# A minibinder for a Corallococcus beta-lactamase hydrolase domain-containing protein

Target sequence: MATERIKLGERWTVELSQPTRERVEALAAEGFRSLVNLRTSEEVGQALSPDEEGAVARQHGLQYLHMPVPPSNLGTEAARKFDEAVARLPAPTLVHCASGRRAGLLTLTQVARAEGLSGDDAVARAERLGIELNDQAKSILRQYADGEGRR

Starting binder: SNEENVKILKGLLKEAKRLFKKGEKVKAKRTAEVIYEEVMVYKSQSSDKEYHKALNKIKDEAAKIAESK

All structures and effects on binding described here were computed, not measured in a laboratory.

## K27Y + E67F

The binder's Lys27, on helix 2, had no steady contact, while Glu67, on helix 3, lay against target Val44. The pair of swaps was predicted to diminish binding, and no reliable pose emerged. Two new aromatic rings may have been hard to accommodate, but neither was tested alone.

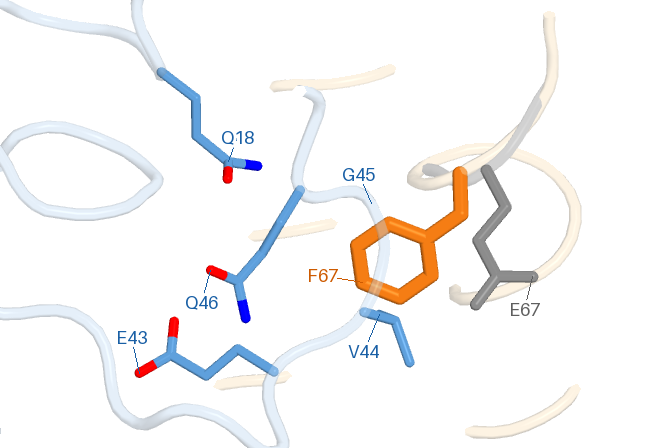
E67F overlaid on the template's pose near target Glu43, Val44 and Gly45, with the old side chain gray, the new one orange and target residues blue. Each close-up shows one of several predicted models, with close polar atoms joined by dashes; a bond that most other predictions lack is treated as absent in the text.

## E38Q + Y42L

On helix 2, Glu38 formed a salt bridge with target Arg101 and a hydrogen bond with Asn134; Tyr42 had no lasting partner. Computed binding went down, leaving the placement uncertain. Glutamine can hydrogen-bond but has no charge, so losing the salt bridge was a plausible cause.

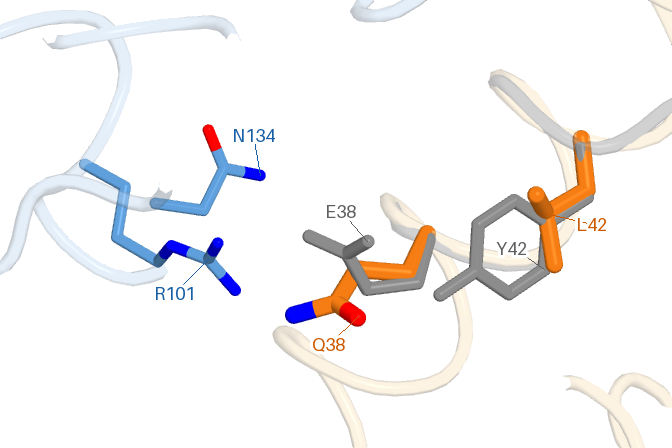
E38Q + Y42L on the template's pose, with target Arg101 and Asn134.

## Y36L + Q45F

Tyr36 rested on target Glu43, and Gln45, further along helix 2, grazed target Gln136. The design was expected to reduce affinity and could not be docked with confidence. Phenylalanine may have suited the polar Gln136 poorly, though the two swaps could not be separated.

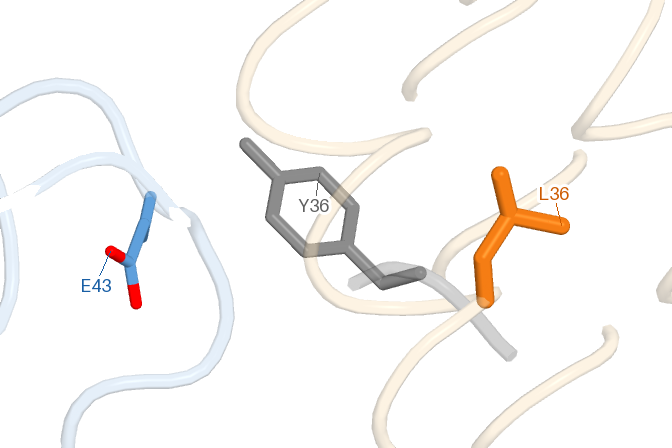
Y36L beside target Glu43.

## E37R + E67Y

Glu37, in the middle of helix 2, packed on target Pro71, hydrogen-bonded to Ser99 and paired with Arg102. The binder's Glu67 touched target Val44. These swaps were computed to be unfavorable, with no dependable pose. An arginine facing Arg102 would probably turn attraction into repulsion.

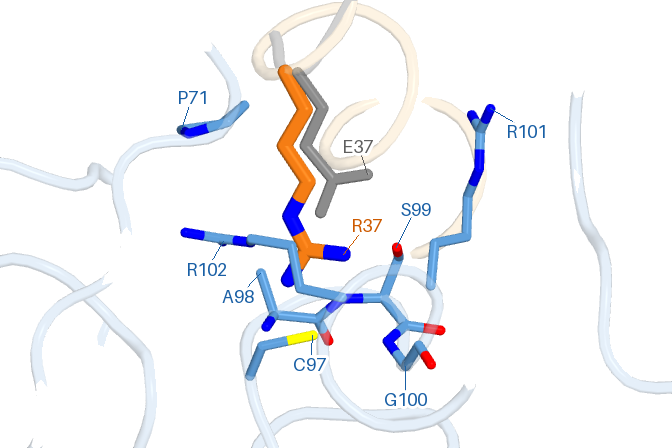
E37R on the template's pose, among target Pro71, Ser99, Arg101 and Arg102.

## K27S + V34I + E37A

Lys27 had no regular partner, Val34 leaned on target Arg101, and Glu37 engaged target Pro71, Ser99 and Arg102. Predicted binding fell, and the binder found no clear placement. Removing the Glu37 carboxylate seemed the likeliest cause, since alanine can make neither of its polar contacts.

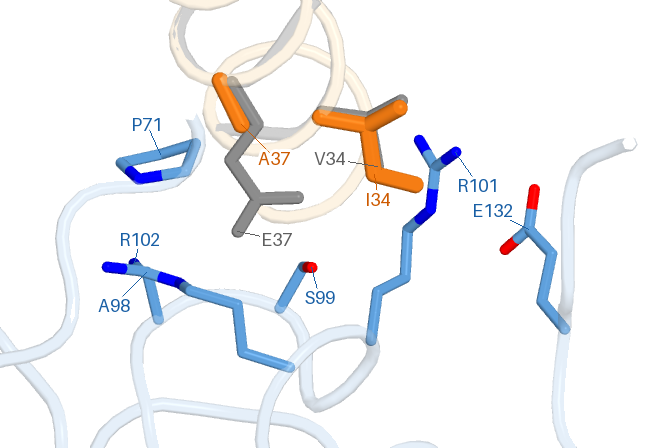
E37A + V34I on the template's pose, near target Pro71, Ser99, Arg101 and Arg102.

## K27L + V41A

Lys27 was again swapped, now alongside Val41, which packed against target Pro71 from helix 2. The combination was predicted to diminish binding and gave no trustworthy complex. Alanine may have been too short to cover the proline ring, although a cost from Leu27 remained possible.

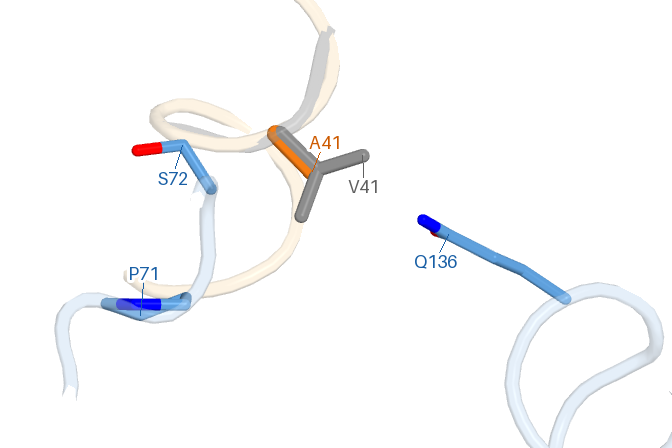
V41A on the template's pose, with target Pro71, Ser72 and Gln136.

## V26Q + V34E

Val26, early in helix 2, just brushed target Thr3, while Val34 sat on target Arg101. Computed binding dropped, and the pose was unresolved. A glutamate near arginine looks attractive, but position 34 may need nonpolar contact with the arginine's carbon chain, and the binder's Glu38 already supplied a countercharge.

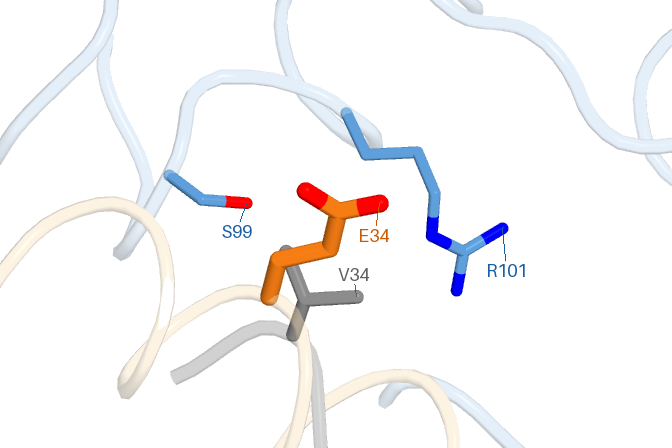
V34E beside target Ser99 and Arg101.

## V34I + E67K

Val34 and Glu67 packed on target Arg101 and Val44, respectively. This design was expected to enhance affinity and became the template. Ile34 and Lys67 kept the same partners. Isoleucine adds a little nonpolar surface and lysine offers a long carbon chain, so closer packing at either site may have helped.

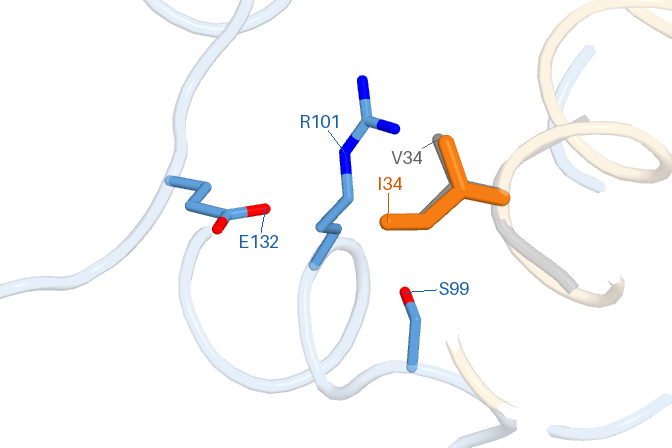
V34I with target Ser99, Arg101 and Glu132.

## K17R + E33Q + S68A

Glu33, on helix 2, hydrogen-bonded to target Gln18 and packed on Ala98. Neither Lys17 on helix 1 nor Ser68 in the tail had a steady contact. The swaps were predicted to boost binding greatly, and all three were carried forward.

Gln33 stayed on target Ala98 but now hydrogen-bonded to the backbone of Val44. Unlike a carboxylate, an amide can donate a hydrogen bond as well as accept one, which may have suited that loop. Arg17 and Ala68 made no lasting contact, though indirect contributions were possible.

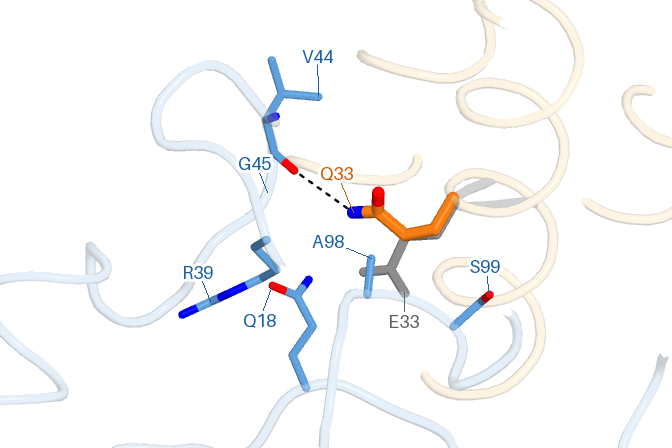
E33Q among target Gln18, Val44, Gly45 and Ala98.

## I34V + E37K

In this template, Ile34 covered target Ser99 and Arg101, and Glu37 bridged both Arg101 and Arg102 while contacting Pro71 and Ser99. Computed binding went down sharply, with no credible pose. Placing lysine next to two arginines probably mattered more than returning to valine.

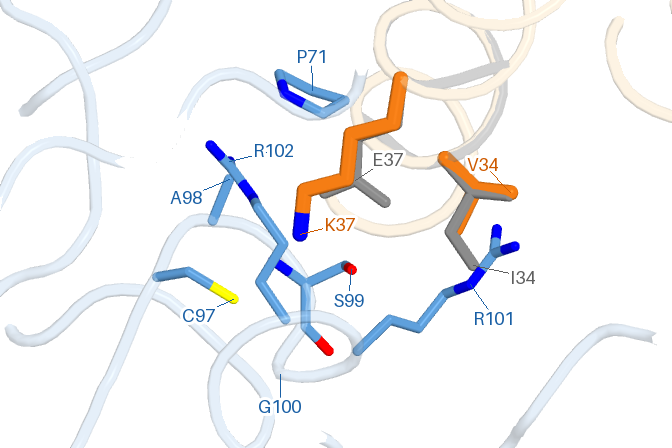
E37K + I34V on the template's pose, near target Ser99, Arg101 and Arg102.

## Y36L + K59F

Tyr36 lay on target Glu43; Lys59, on helix 3, had no consistent partner. The pair was computed to be favorable and gave the next template.

Leu36 only grazed target Val44, and Phe59 made no steady contact. Elsewhere, the binder's Met40 settled onto target Pro71, while Glu37 lost its bridge to Arg101. A smaller residue at 36 may have let helix 2 reseat. The result also cast suspicion on Q45F in the earlier Y36L design.

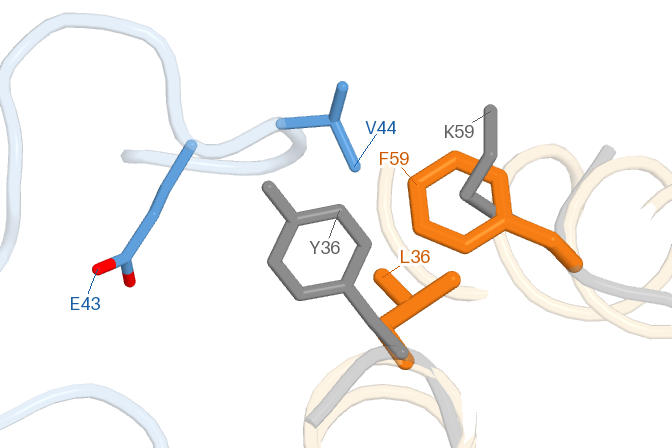
Y36L + K59F, with target Glu43 and Val44.

## M40R + A66L

Met40 packed on target Pro71, and Ala66, near the end of helix 3, skimmed target Gly45. This design was expected to reduce affinity substantially. Arg40 still touched Pro71, and Leu66 reached target Val44, but the binder's Lys67 lost its contact there. Leucine may have displaced the helix end, or arginine may have brought unwelcome charge to a nonpolar contact.

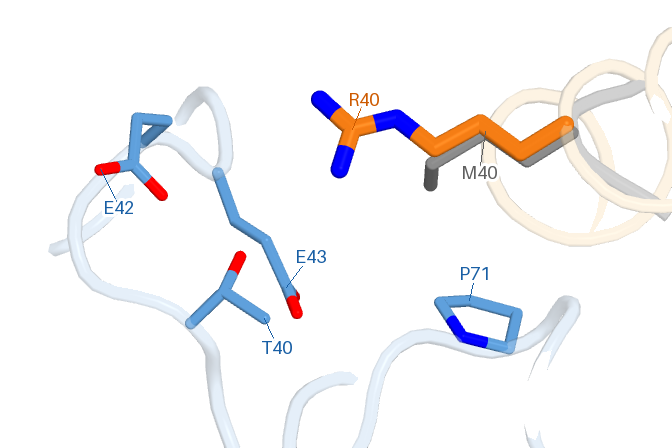
M40R near target Thr40, Glu42, Glu43 and Pro71.

## R30M + E37Q

Arg30, on helix 2, packed on target Leu16 and Ser99, hydrogen-bonded to both backbones and formed a salt bridge with Glu132. Glu37 held target Pro71, Ser99 and Arg102. Predicted binding fell steeply, and no convincing complex formed. Both swaps removed a charge from a salt bridge, so either could have been responsible.

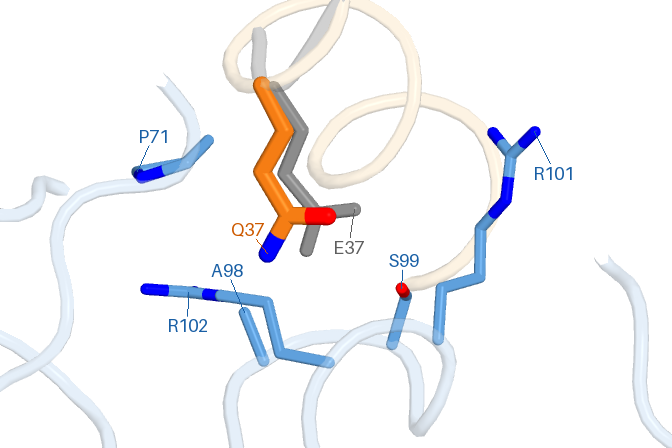
E37Q on the template's pose, with target Pro71, Ser99 and Arg102.

## R30Y + Q33S + K67Y

Arg30 tied together target Leu16, Ser99 and Glu132, Gln33 contacted the Val44 backbone and Ala98, and Lys67 rested on Val44. The trio was computed to be strongly unfavorable, without a settled pose. Tyrosine cannot reproduce arginine's charged network, and serine probably lacked glutamine's reach; the cost of each swap was unknown.

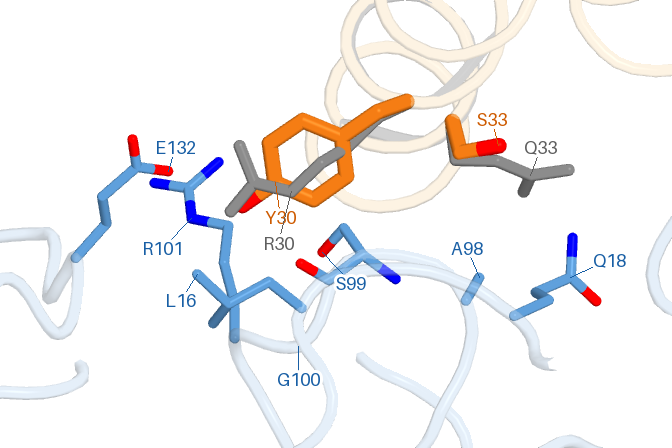
R30Y + Q33S on the template's pose, near target Leu16, Ala98, Ser99 and Glu132.

## V26A + K67E

Val26 no longer had a steady contact, and Lys67 packed on target Val44. Computed binding was essentially unchanged, so the template stayed. Ala26 gained no partner, and Glu67 lay on Val44 as lysine had. That contact apparently depended more on the side chain's carbons than on its charge.

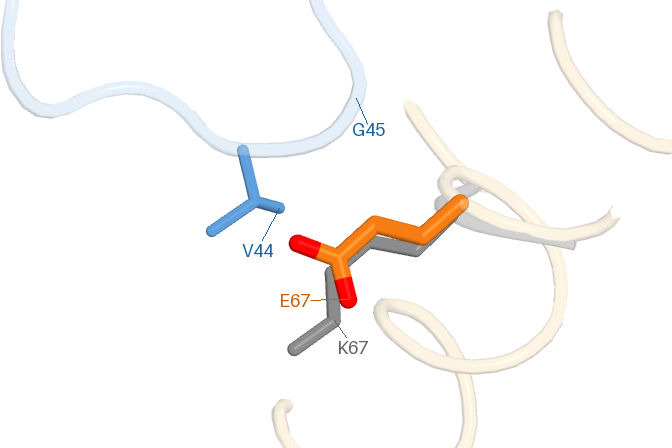
K67E beside target Val44 and Gly45.

## I8Y + I34V

Ile8, on helix 1, had no regular target contact, whereas Ile34 touched target Ser99 and Arg101. The swaps were predicted to leave binding about the same and were not kept. Tyr8 found no partner; Val34 retained Arg101 but lost Ser99. Either branched residue seemed adequate, which pointed to E37K as the problem in the earlier I34V design.

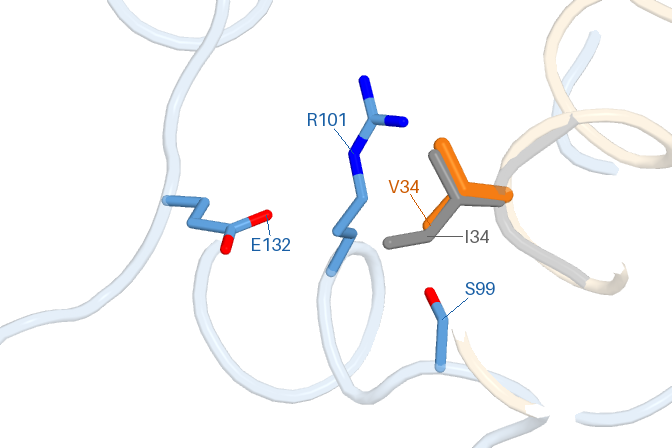
I34V with target Ser99, Arg101 and Glu132.

## Q33M + L36Y

Gln33 hydrogen-bonded to the target's Val44 backbone and packed on Ala98, while Leu36 lightly touched Val44. The design was expected to reduce affinity. Met33 packed on target Val44 and Ala98 without the hydrogen bond, and Tyr36 contacted Glu43 and Pro71. Extra packing apparently did not offset the lost polar contact or the returning ring's bulk.

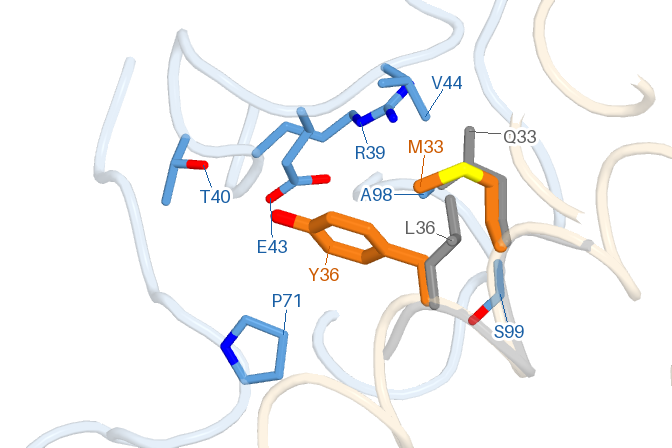
Q33M + L36Y among target Glu43, Val44, Pro71 and Ala98.

## R18K + H52I

Neither the binder's Arg18, on helix 1, nor His52, on helix 3, steadily touched the target. Computed binding held roughly level, and the template was retained. Lys18 and Ile52 also stayed out of the interface, which probably explained the tolerance.

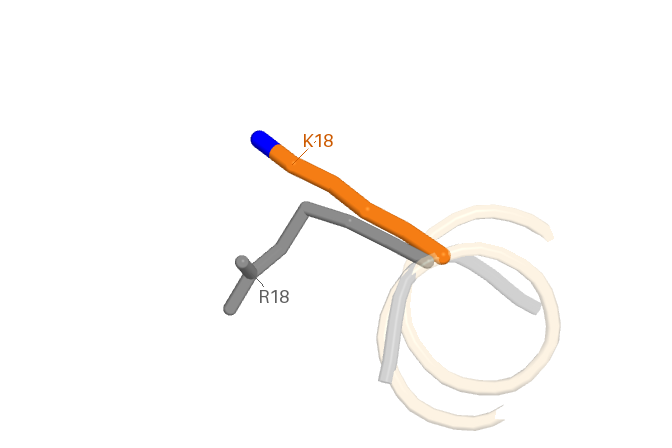
R18K, with no target residue close enough to draw.

## E37Q + A66N

Glu37 engaged target Pro71, Ser99 and Arg102, and Ala66 made glancing contact with target Gly45. These swaps were predicted to diminish binding severely, and the pose became unreliable. Glutamine preserves glutamate's shape but not its charge, again implicating the Arg102 salt bridge, though Asn66 may also have crowded the loop.

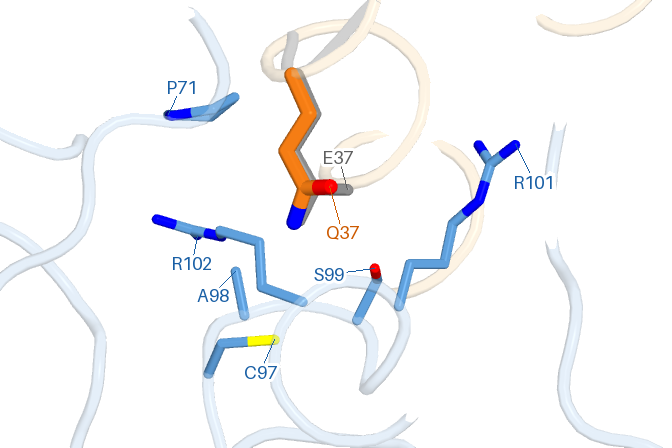
E37Q on the template's pose, near target Pro71, Ser99, Arg101 and Arg102.

## The final design

The best design combined K17R + E33Q + V34I + Y36L + K59F + E67K + S68A. It had a confidently modelled interface and was predicted to bind far better than the starting binder.

Final sequence: SNEENVKILKGLLKEARRLFKKGEKVKAKRTAQIILEEVMVYKSQSSDKEYHKALNKIFDEAAKIAKAK

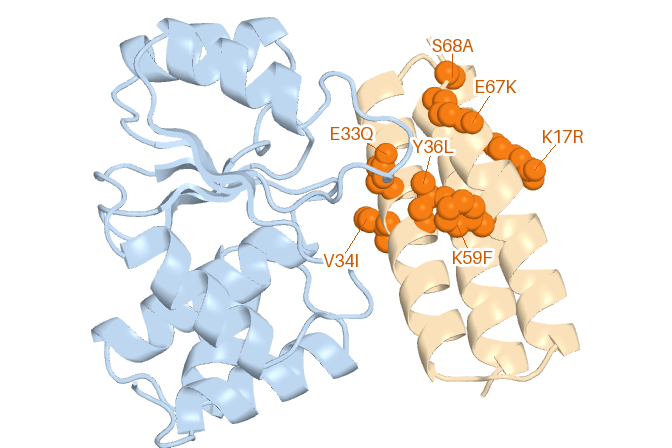
The final complex, with the target pale blue, the binder pale orange and side chains that differ from the start as orange spheres.

## What this target wants

The predictions favored an interface carried by binder helix 2, with matched charges: Arg30 for target Glu132 and the Leu16 and Ser99 backbones, Glu37 for Arg102 and Ser99, and Glu38 for Arg101 and Asn134. Every design replacing one of these lost predicted binding, although always alongside other swaps. The evidence was strongest for Glu37.

Around those charges, the models favored glutamine at 33 for the target's Val44 backbone, isoleucine or valine at 34 against Arg101, and nonpolar Met40 and Val41 on Pro71. The best designs also had leucine at 36, and in the final one Gln45 hydrogen-bonded to target Gln136. On helix 3, either lysine or glutamate at 67 could cover target Val44.

The predictions argued against neutralizing or reversing the paired charges and, more tentatively, against charge at 34 or 40, shortening Val41, enlarging Ala66, or aromatic rings at 45 or 67.